Editing a nanobody against a Bacteroidota sigma factor

The target is a sigma-70 family RNA polymerase sigma factor from Bacteroidota.

Target sequence: MNRNEYNLSVDKFSDDVFRFIYKTCHNKELAEDIIQDAYMVLWEHVGEITFEKAKAFLFTTSYHKMIDIFRREKRNKDIENINPEYYLSGTQSPDLQDILEFALNKLSPVQKTVILLRDYENYSYQEIADITHLSESQVKVYIFRARNSMKEFIRKPDLIV

Starting nanobody (VHH), numbered sequentially rather than by an antibody scheme: AVQLQASGGGFVQPGGSLRLSCAASGFTISGYIMGWFRQAPGKEREFVSYIIVSLDITYYEDSVKGRFTISRDNSKNTVYLQMNSLRAEDTATYYCAATRLFSYSSGQDGFDYWGQGTQVTVSS

The two are predicted to dock like this:
């Protein structure tokens, strides 16, 4: 793509990509760093990538940078999984979206990623497979398990009647 | 443009049944929470039911539980409310509403998009 198309991709897709990374990692500064790195990589390949493929490229690049950081941190010490502002409010009557975000954050990183790509971003199973470097069969299994885990969390007595 | 078109209201005798439809356009319901609300004249709008479409999770207000059933048809991008054993107190304007999954709403009831509503009147 040309320079104008690159600038358009920043305007059109940066919010979507940031939201995806932030919902996965719950760290604003980390998500901003990952997005900046992903756009630098897109610029390095700007002659090879069409505007139509820019969104998928940014998601793929951001996903792999995020996974590399998680793998490195886990190797160096236990997952911090800092209990940030999004797990529990400390109040009593969370709304439905709070319950859903809490349940989402109980999923493994891979499960969270595939359910967000499928149910939030509306990617096909094959597109998710390409982004995550999983087989389509593995993607279907991860989505099935992620949805079942979500259902079990939401069906707890204080969340479901 | 996002639009929700509710239909299927009408006049019915107590104990009767109606099926409401909510056809969505401008988005795919599979990524959404779809809901039904109702408002009788002089009363506050009240929650009736919702479905978390991708998870196939349904929830009902206590007064309608066992009588009303929310369902969907993804191929028609449509949500339904099957209302059985209707009572006079079910008389209201019924509204279809939608909000994106995993997305906080700025709306007062937690739903961003609203249909115009369809009238249900239960009278002998």
């Amino acid at each position: 793509m040309n320079r104008n198309e690159y600038n358009l991709s920043v305007d059109k897709f940066s919010d979507d990509v940031f939201r995806f990374i932030y919902k996965t990692c719950h760290n604003k500064e980390l998500a901003e760093d990952i997005i900046q790195d992903a756009y630098m990589v897109l610029w390095e390949h700007v002659g090879e990538i069409t505007f139509e493929k820019a969104k998928a490229f940014l998601f793929t690049t951001s996903y792999h940078k995020m996974i590399d950081i998680f793998r490195r941190e886990k190797r160096n010490k236990d997952i911090e999984n800092i209990n940030p502002e999004y797990y529990l409010s400390g109040t009593q009557s969370p709304d439905l979206q709070d319950i859903l975000e809490f349940a989402l954050n109980k999923l493994s990183p891979v499960q969270k990623t595939v359910i967000l790509l499928r149910d939030y971003e509306n990617y096909s199973y094959q597109e998710i497979a390409d982004i995550t470097h999983l087989s389509e069969s593995q993607v279907k299994v991860y989505i099935f398990r992620a949805r079942n885990s979500m259902k079990e969390f939401i069906r707890k007595p204080d969340l479901i009647v | 443009a996002v639009q929700l078109q509710a239909s299927g209201g009408g006049f019915v005798q107590p104990g009767g049944s109606l099926r409401l439809s909510c056809a969505a356009s401008g988005f795919t319901i599979s990524g959404y929470i779809m809901g039904w609300f109702r408002q009788a004249p002089g009363k506050e709008r009240e929650f009736v039911s919702y479905i978390i479409v991708s998870l196939d999770i349904t929830y009902y207000e206590d007064s309608v539980k066992g009588r009303f059933t929310i369902s969907r048809d993804n191929s028609k991008n449509t949500v339904y409310l099957q209302m059985n054993s209707l009572r006079a107190e079910d008389t209201a304007t019924y509204y279809c509403a939608a909000t994106r999954l995993f997305s906080y709403s700025s709306g007062q009831d937690g739903f961003d998009y609203w249909g115009q509503g369809t009238q249900v009147t239960v009278s002998s």

Every structure and outcome here comes from computed predictions, not from measurements.

The first candidate combines Thr28Arg in CDR1, Tyr59Pro in CDR2, and Phe102Trp and Tyr104Trp in CDR3, and its predicted binding worsens sharply. In the starting nanobody, Thr28 grazes target Asn122, Tyr59 rests on target Val161, Phe102 sits in a largely hydrophobic patch, and Tyr104 hydrogen-bonds to target Asp98. The edited nanobody cannot be placed reliably on the target, and no single edit can be blamed. The starting sequence remains the working design, the one on which new edits are made and judged.

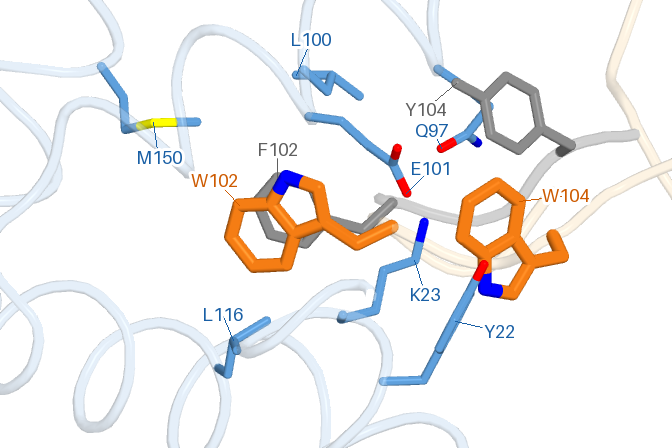
Phe102Trp and Tyr104Trp, with old side chains in gray, new ones in orange, and target residues including Lys23, Gln97 and Leu100 in blue. In every panel, a dashed line is a polar contact in that particular model; only those that persist from model to model count as bonds in the text.

The CDR3 variant Tyr104Arg gives about the same predicted affinity. The tyrosine lies against target Gln97, Asp98 and Glu101 and hydrogen-bonds to Asp98, whereas the arginine forms a salt bridge with Asp98. A positive charge suits this acidic surface, but either the exchange is even or the position contributes little. The working design keeps Tyr104.

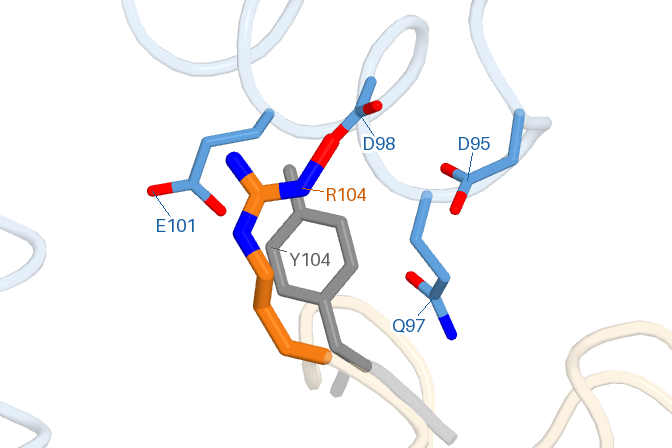
Tyr104Arg beside target Asp95, Gln97, Asp98 and Glu101.

The sequence containing Phe102Ile is predicted to bind far more loosely. The phenylalanine nestles among target Lys23, Leu100, Leu104, Leu116, Tyr120 and Met150, with backbone hydrogen bonds to Lys23 and Gln97. With isoleucine, no dependable complex emerges. Hydrophobicity alone seems insufficient, probably because a shorter, branched side chain cannot fill the space of a flat ring. Phe102 stays.

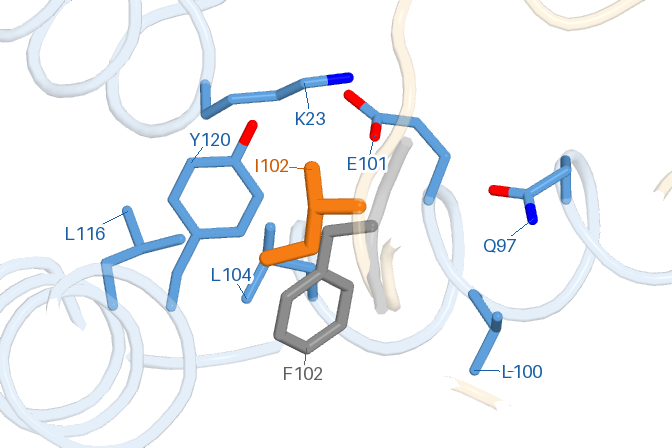
Phe102Ile among target residues including Leu100, Leu104, Leu116 and Tyr120.

With Ser54Val in CDR2, predicted binding worsens. The serine sits against target Asp119. Valine keeps that contact and reaches target Arg147, while the nanobody's Leu55 gains packing against target Lys151. More contact is not necessarily better contact: a nonpolar side chain may suit these charged neighbors less well than a small hydroxyl does. The edit is dropped.

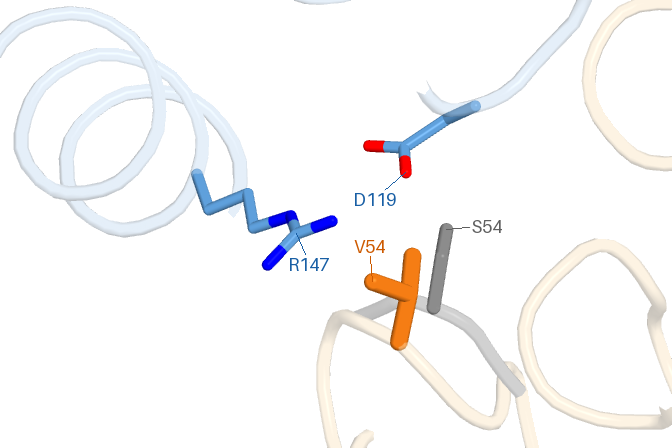
Ser54Val with target Asp119 and Arg147.

The CDR1 variant Gly31Lys brings a large loss of predicted affinity. The glycine only brushes target Asp119, and although lysine might be expected to pair with that acid, the candidate has no trustworthy bound structure. The long side chain may not fit, or its charge may be unwelcome near target Arg118 and Arg147. The working design is unchanged.

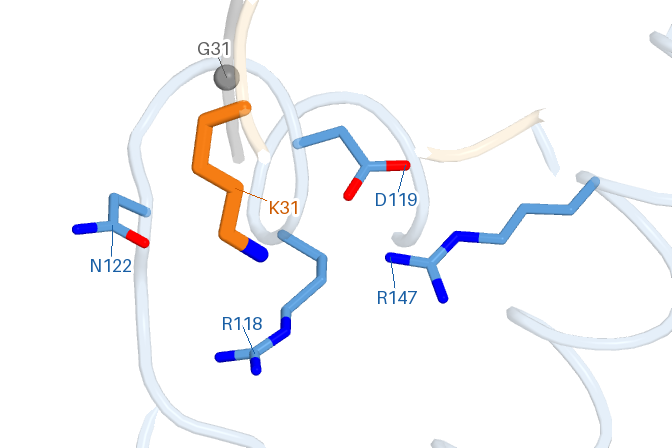
Gly31Lys near target Arg118, Asp119, Asn122 and Arg147.

The sequence containing Arg100Asn, in CDR3, is expected to bind much more loosely. The arginine leans on target Tyr120, hydrogen-bonds to that residue's backbone, and makes a backbone hydrogen bond with target Gln97. Asparagine removes a possible repulsion from target Arg19, yet yields no reliable placement. Arginine's reach and hydrogen bonding appear to outweigh the cost of the nearby like charge, and it is retained.

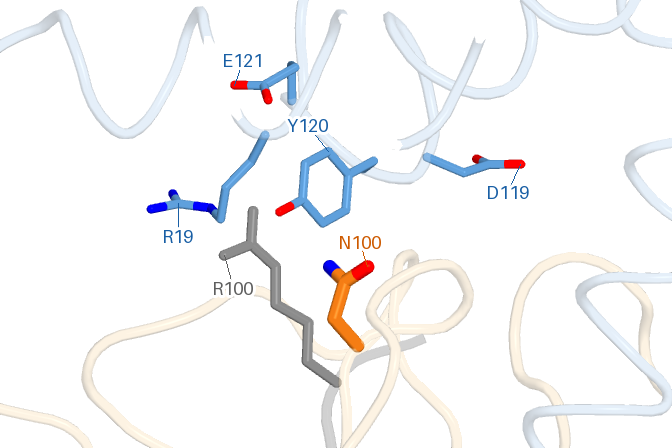
Arg100Asn with target Arg19, Asp119, Tyr120 and Glu121.

Modelled binding with Ser103Tyr, also in CDR3, worsens. The backbone hydrogen bond to target Gln97 survives, and the new ring adds packing against target Tyr120, so the contacts do not explain the loss. One possibility is that a bulky residue is awkward where the nanobody's Arg100 and Phe102 already meet that same tyrosine. Ser103 stays.

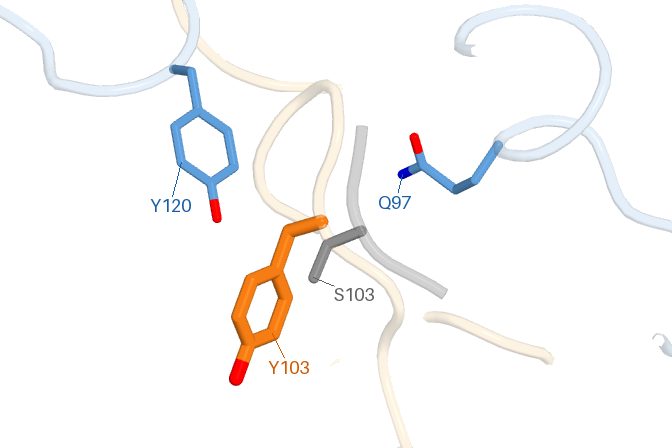
Ser103Tyr beside target Gln97 and Tyr120.

The variant combining Leu55Gln in CDR2 with Arg100Met, Phe102Tyr and Ser103Thr in CDR3 shows a large predicted loss of affinity. Beforehand, Leu55 lies against target Arg147 and Met150, and the CDR3 residues each make a backbone hydrogen bond with target Gln97. Afterward there is no credible complex to inspect. Losing Arg100 is a plausible cause, given the asparagine result, but this candidate cannot separate the edits. None is carried forward.

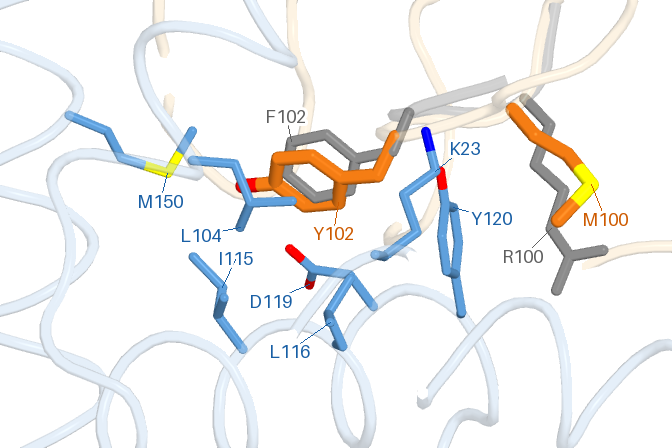
Phe102Tyr and Arg100Met with target residues including Leu116, Asp119, Tyr120 and Met150.

The sequence containing Tyr50Trp, in CDR2, is predicted to bind about as tightly as the working design. Both rings rest on target Leu96, and the larger one finds no new partner. This hydrophobic contact seems to tolerate extra bulk without rewarding it, and the edit is not adopted.

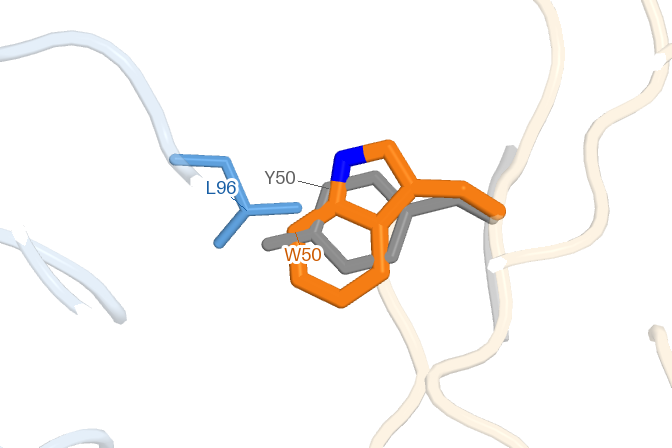
Tyr50Trp against target Leu96.

With Gly31Thr in CDR1, predicted binding improves. Where glycine scarcely reaches target Asp119, threonine packs against Asp119, Tyr120 and Asn122. A compact, uncharged, polar side chain apparently fills space that glycine leaves open, without the length or charge of lysine. One poor substitution therefore need not rule out a position. Thr31 enters the working design.

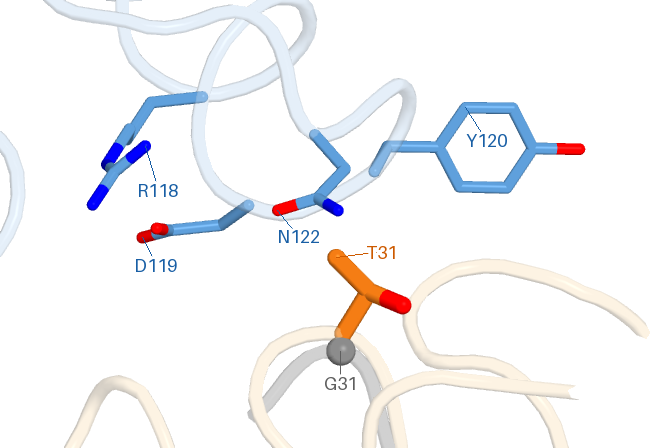
Gly31Thr with target Arg118, Asp119, Tyr120 and Asn122.

The variant carrying Ser30Gly, Tyr50Leu, Thr99Val and Tyr104Ser, spread across all three CDRs, gives a gain in predicted affinity. Gly30 keeps a faint contact with target Asp119 but loses the one with Asn122. Leu50 takes over the packing on target Leu96, and Val99, like threonine, only skims target Gln97. Ser104 gives up the tyrosine's packing and its hydrogen bond to target Asp98, and has no lasting partner. These contacts do not account for the gain, and no edit can be credited alone. All four join the working design.

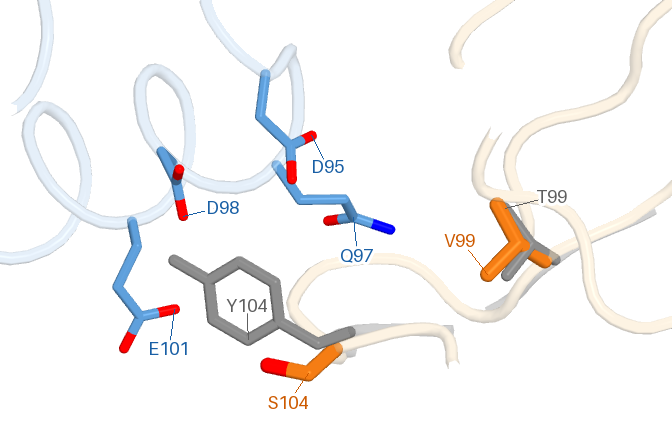
Tyr104Ser and Thr99Val near target Asp95, Gln97, Asp98 and Glu101.

The sequence containing Asp109Arg, in CDR3, is predicted to bind more tightly. The aspartate has no persistent contact with the target, while arginine packs against target Val161 and hydrogen-bonds to its backbone. Val161 ends the target chain as modelled, and a long, positive hydrogen-bond donor plausibly suits that terminus better than a short acid. Arg109 is carried forward.

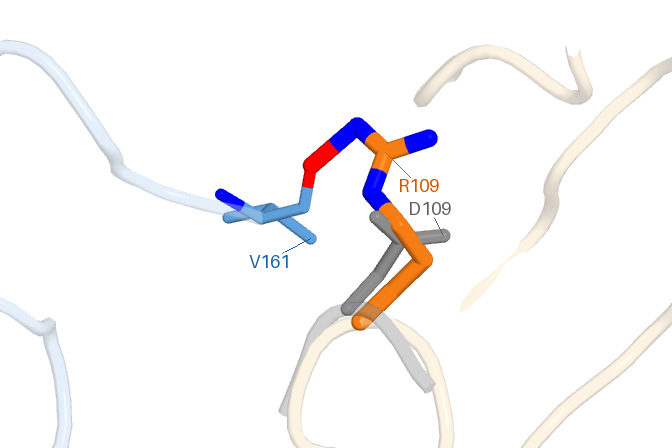
Asp109Arg beside target Val161.

Computed binding with Arg100Tyr worsens greatly. In the working design, Arg100 now has a salt bridge to target Glu121 in addition to its contacts with Gln97 and Tyr120. Tyrosine offers size but no positive charge, and the candidate finds no convincing position on the target. Together with the asparagine result, this suggests that the site needs arginine's particular mix of length, charge and hydrogen bonding. Arg100 stays.

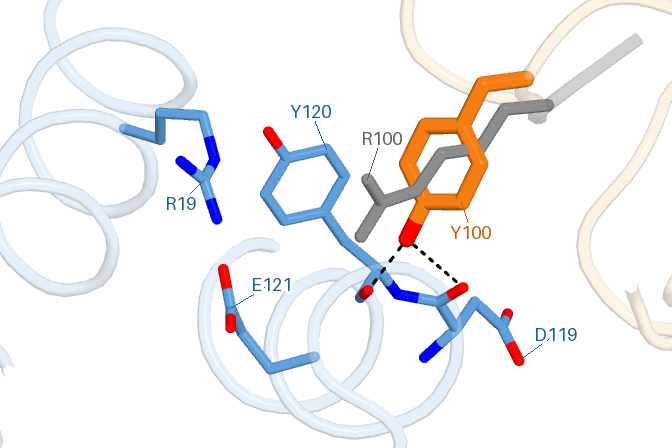
Arg100Tyr with target Arg19, Asp119, Tyr120 and Glu121.

The variant Phe102Tyr, now tried alone, leaves predicted affinity about level. Tyrosine preserves the backbone hydrogen bonds and the packing on target Leu100, Leu104, Leu116, Tyr120 and Met150, and adds packing on Lys23. The patch seems to accept either six-membered ring. This makes Phe102Tyr a less likely cause of the earlier loss in combination, although the surrounding sequence has since changed. The working design keeps phenylalanine.

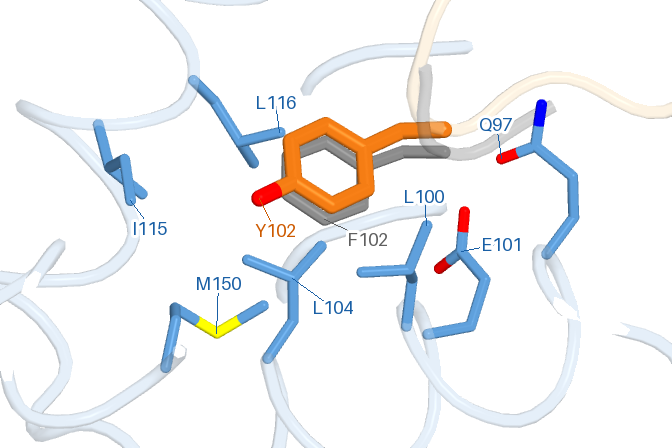
Phe102Tyr among target residues including Leu100, Leu104, Leu116 and Met150.

The sequence containing Thr28Asp, in CDR1, is expected to bind with roughly unchanged tightness. Threonine hardly meets target Asn122, whereas aspartate packs against it and forms a hydrogen bond. At the edge of an interface, such a bond may only repay the cost of taking water away from a charged group. Thr28 is retained.

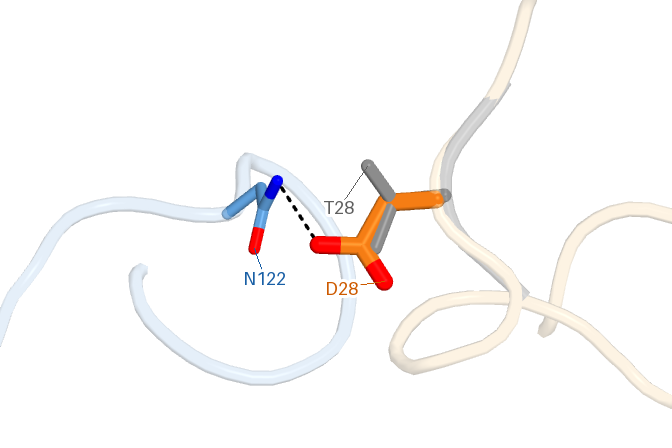
Thr28Asp beside target Asn122.

With Thr31Gly, which restores the starting residue, predicted binding worsens. Packing against target Asp119, Tyr120 and Asn122 shrinks to a glancing contact with Asp119, and the packing that the nanobody's Phe102 gains on target Lys23 does not make up for it. The reversal indicates that threonine still contributes after the intervening edits, so it stays.

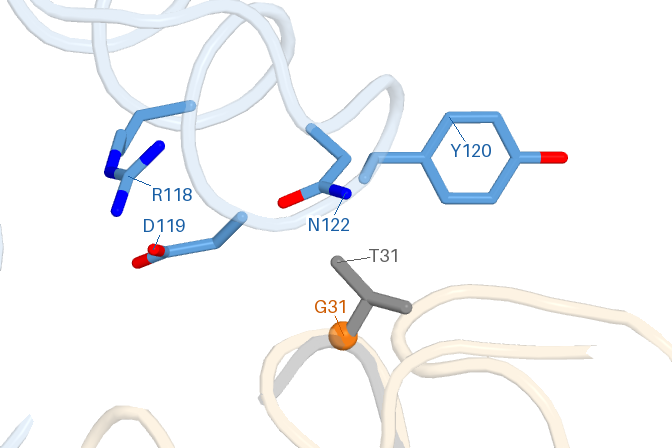
Thr31Gly with target Arg118, Asp119, Tyr120 and Asn122.

The CDR3 variant Val99Tyr brings a loss of predicted affinity. Tyrosine packs against target Gln97, which valine only grazes. However, the nanobody's Arg100 and Phe102 both lose their backbone hydrogen bonds to Gln97, and Phe102 also loses contact with target Leu100. The ring probably gains its own contact by displacing more valuable neighbors. Val99 is kept.

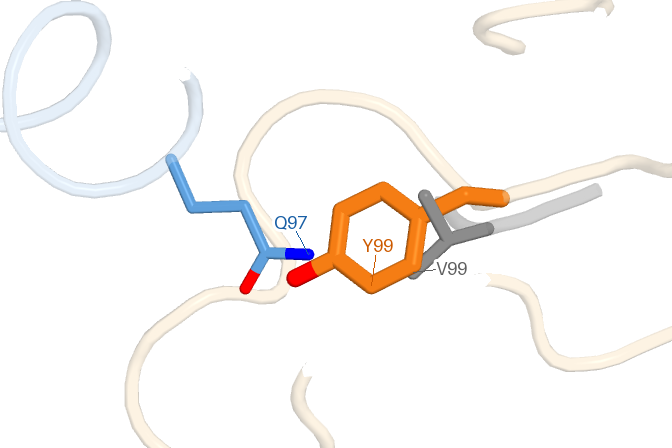
Val99Tyr beside target Gln97.

The sequence containing Leu50Tyr, a return to the starting CDR2 residue, is predicted to bind about as tightly as before. Either side chain rests on target Leu96, as tryptophan also does. This suggests that the earlier four-edit gain owes little to position 50, though it does not reveal which of the other edits matter. Leu50 remains.

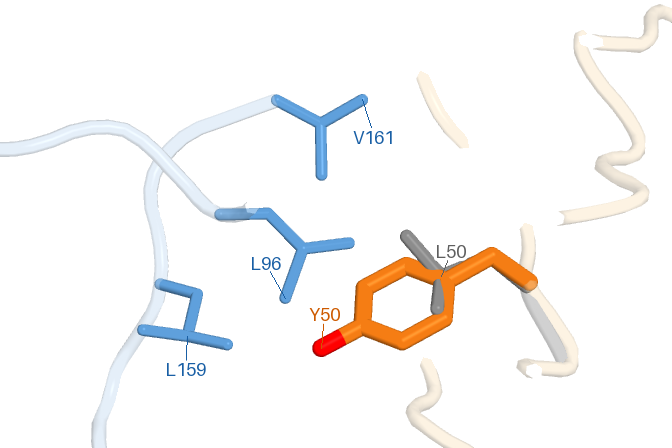
Leu50Tyr with target Leu96, Leu159 and Val161.

The best design overall carries Ser30Gly, Gly31Thr, Tyr50Leu, Thr99Val, Tyr104Ser and Asp109Arg. Its predicted binding is far better than that of the starting nanobody, and its interface is modelled with confidence.

Final sequence: AVQLQASGGGFVQPGGSLRLSCAASGFTIGTYIMGWFRQAPGKEREFVSLIIVSLDITYYEDSVKGRFTISRDNSKNTVYLQMNSLRAEDTATYYCAAVRLFSSSSGQRGFDYWGQGTQVTVSS

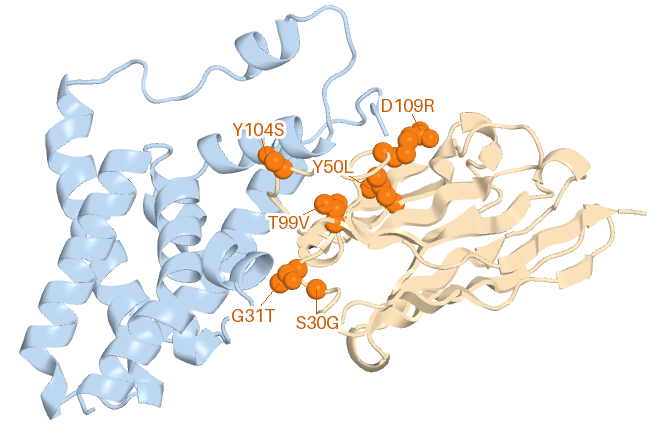
The whole final complex, with the target in pale blue, the nanobody in pale orange, and side chains that differ from the start as orange spheres.

Against this target, the predictions favor a binder anchored by CDR3. They favor arginine at binder position 100, reaching target Tyr120 and Glu121, and phenylalanine or tyrosine at 102, filling the patch formed by target Leu100, Leu104, Leu116, Tyr120 and Met150. Small side chains at binder positions 99 and 103 fare better than tyrosine, and the loop's backbone hydrogen bonds to target Gln97 appear worth preserving.

Around that anchor, the predictions favor a compact threonine at 31 against target Asp119, Tyr120 and Asn122, a serine at 54, which hydrogen-bonds to target Asp119 in the final model, and an arginine at 109 reaching target Val161. Binder position 50 can cover target Leu96 with leucine or an aromatic ring. The nanobody's Ile52, Leu55, Ile57 and Tyr59, along with framework Phe37 and Phe47, supply further packing, although no candidate tests them individually.

The predictions disfavor replacing the binder's Arg100, trading the ring at 102 for isoleucine, placing lysine at 31 or valine at 54, and crowding 99 or 103. New polar contacts from binder positions 28 and 104 bring no clear predicted benefit, so an added contact is best judged by its chemistry and by what it does to its neighbors.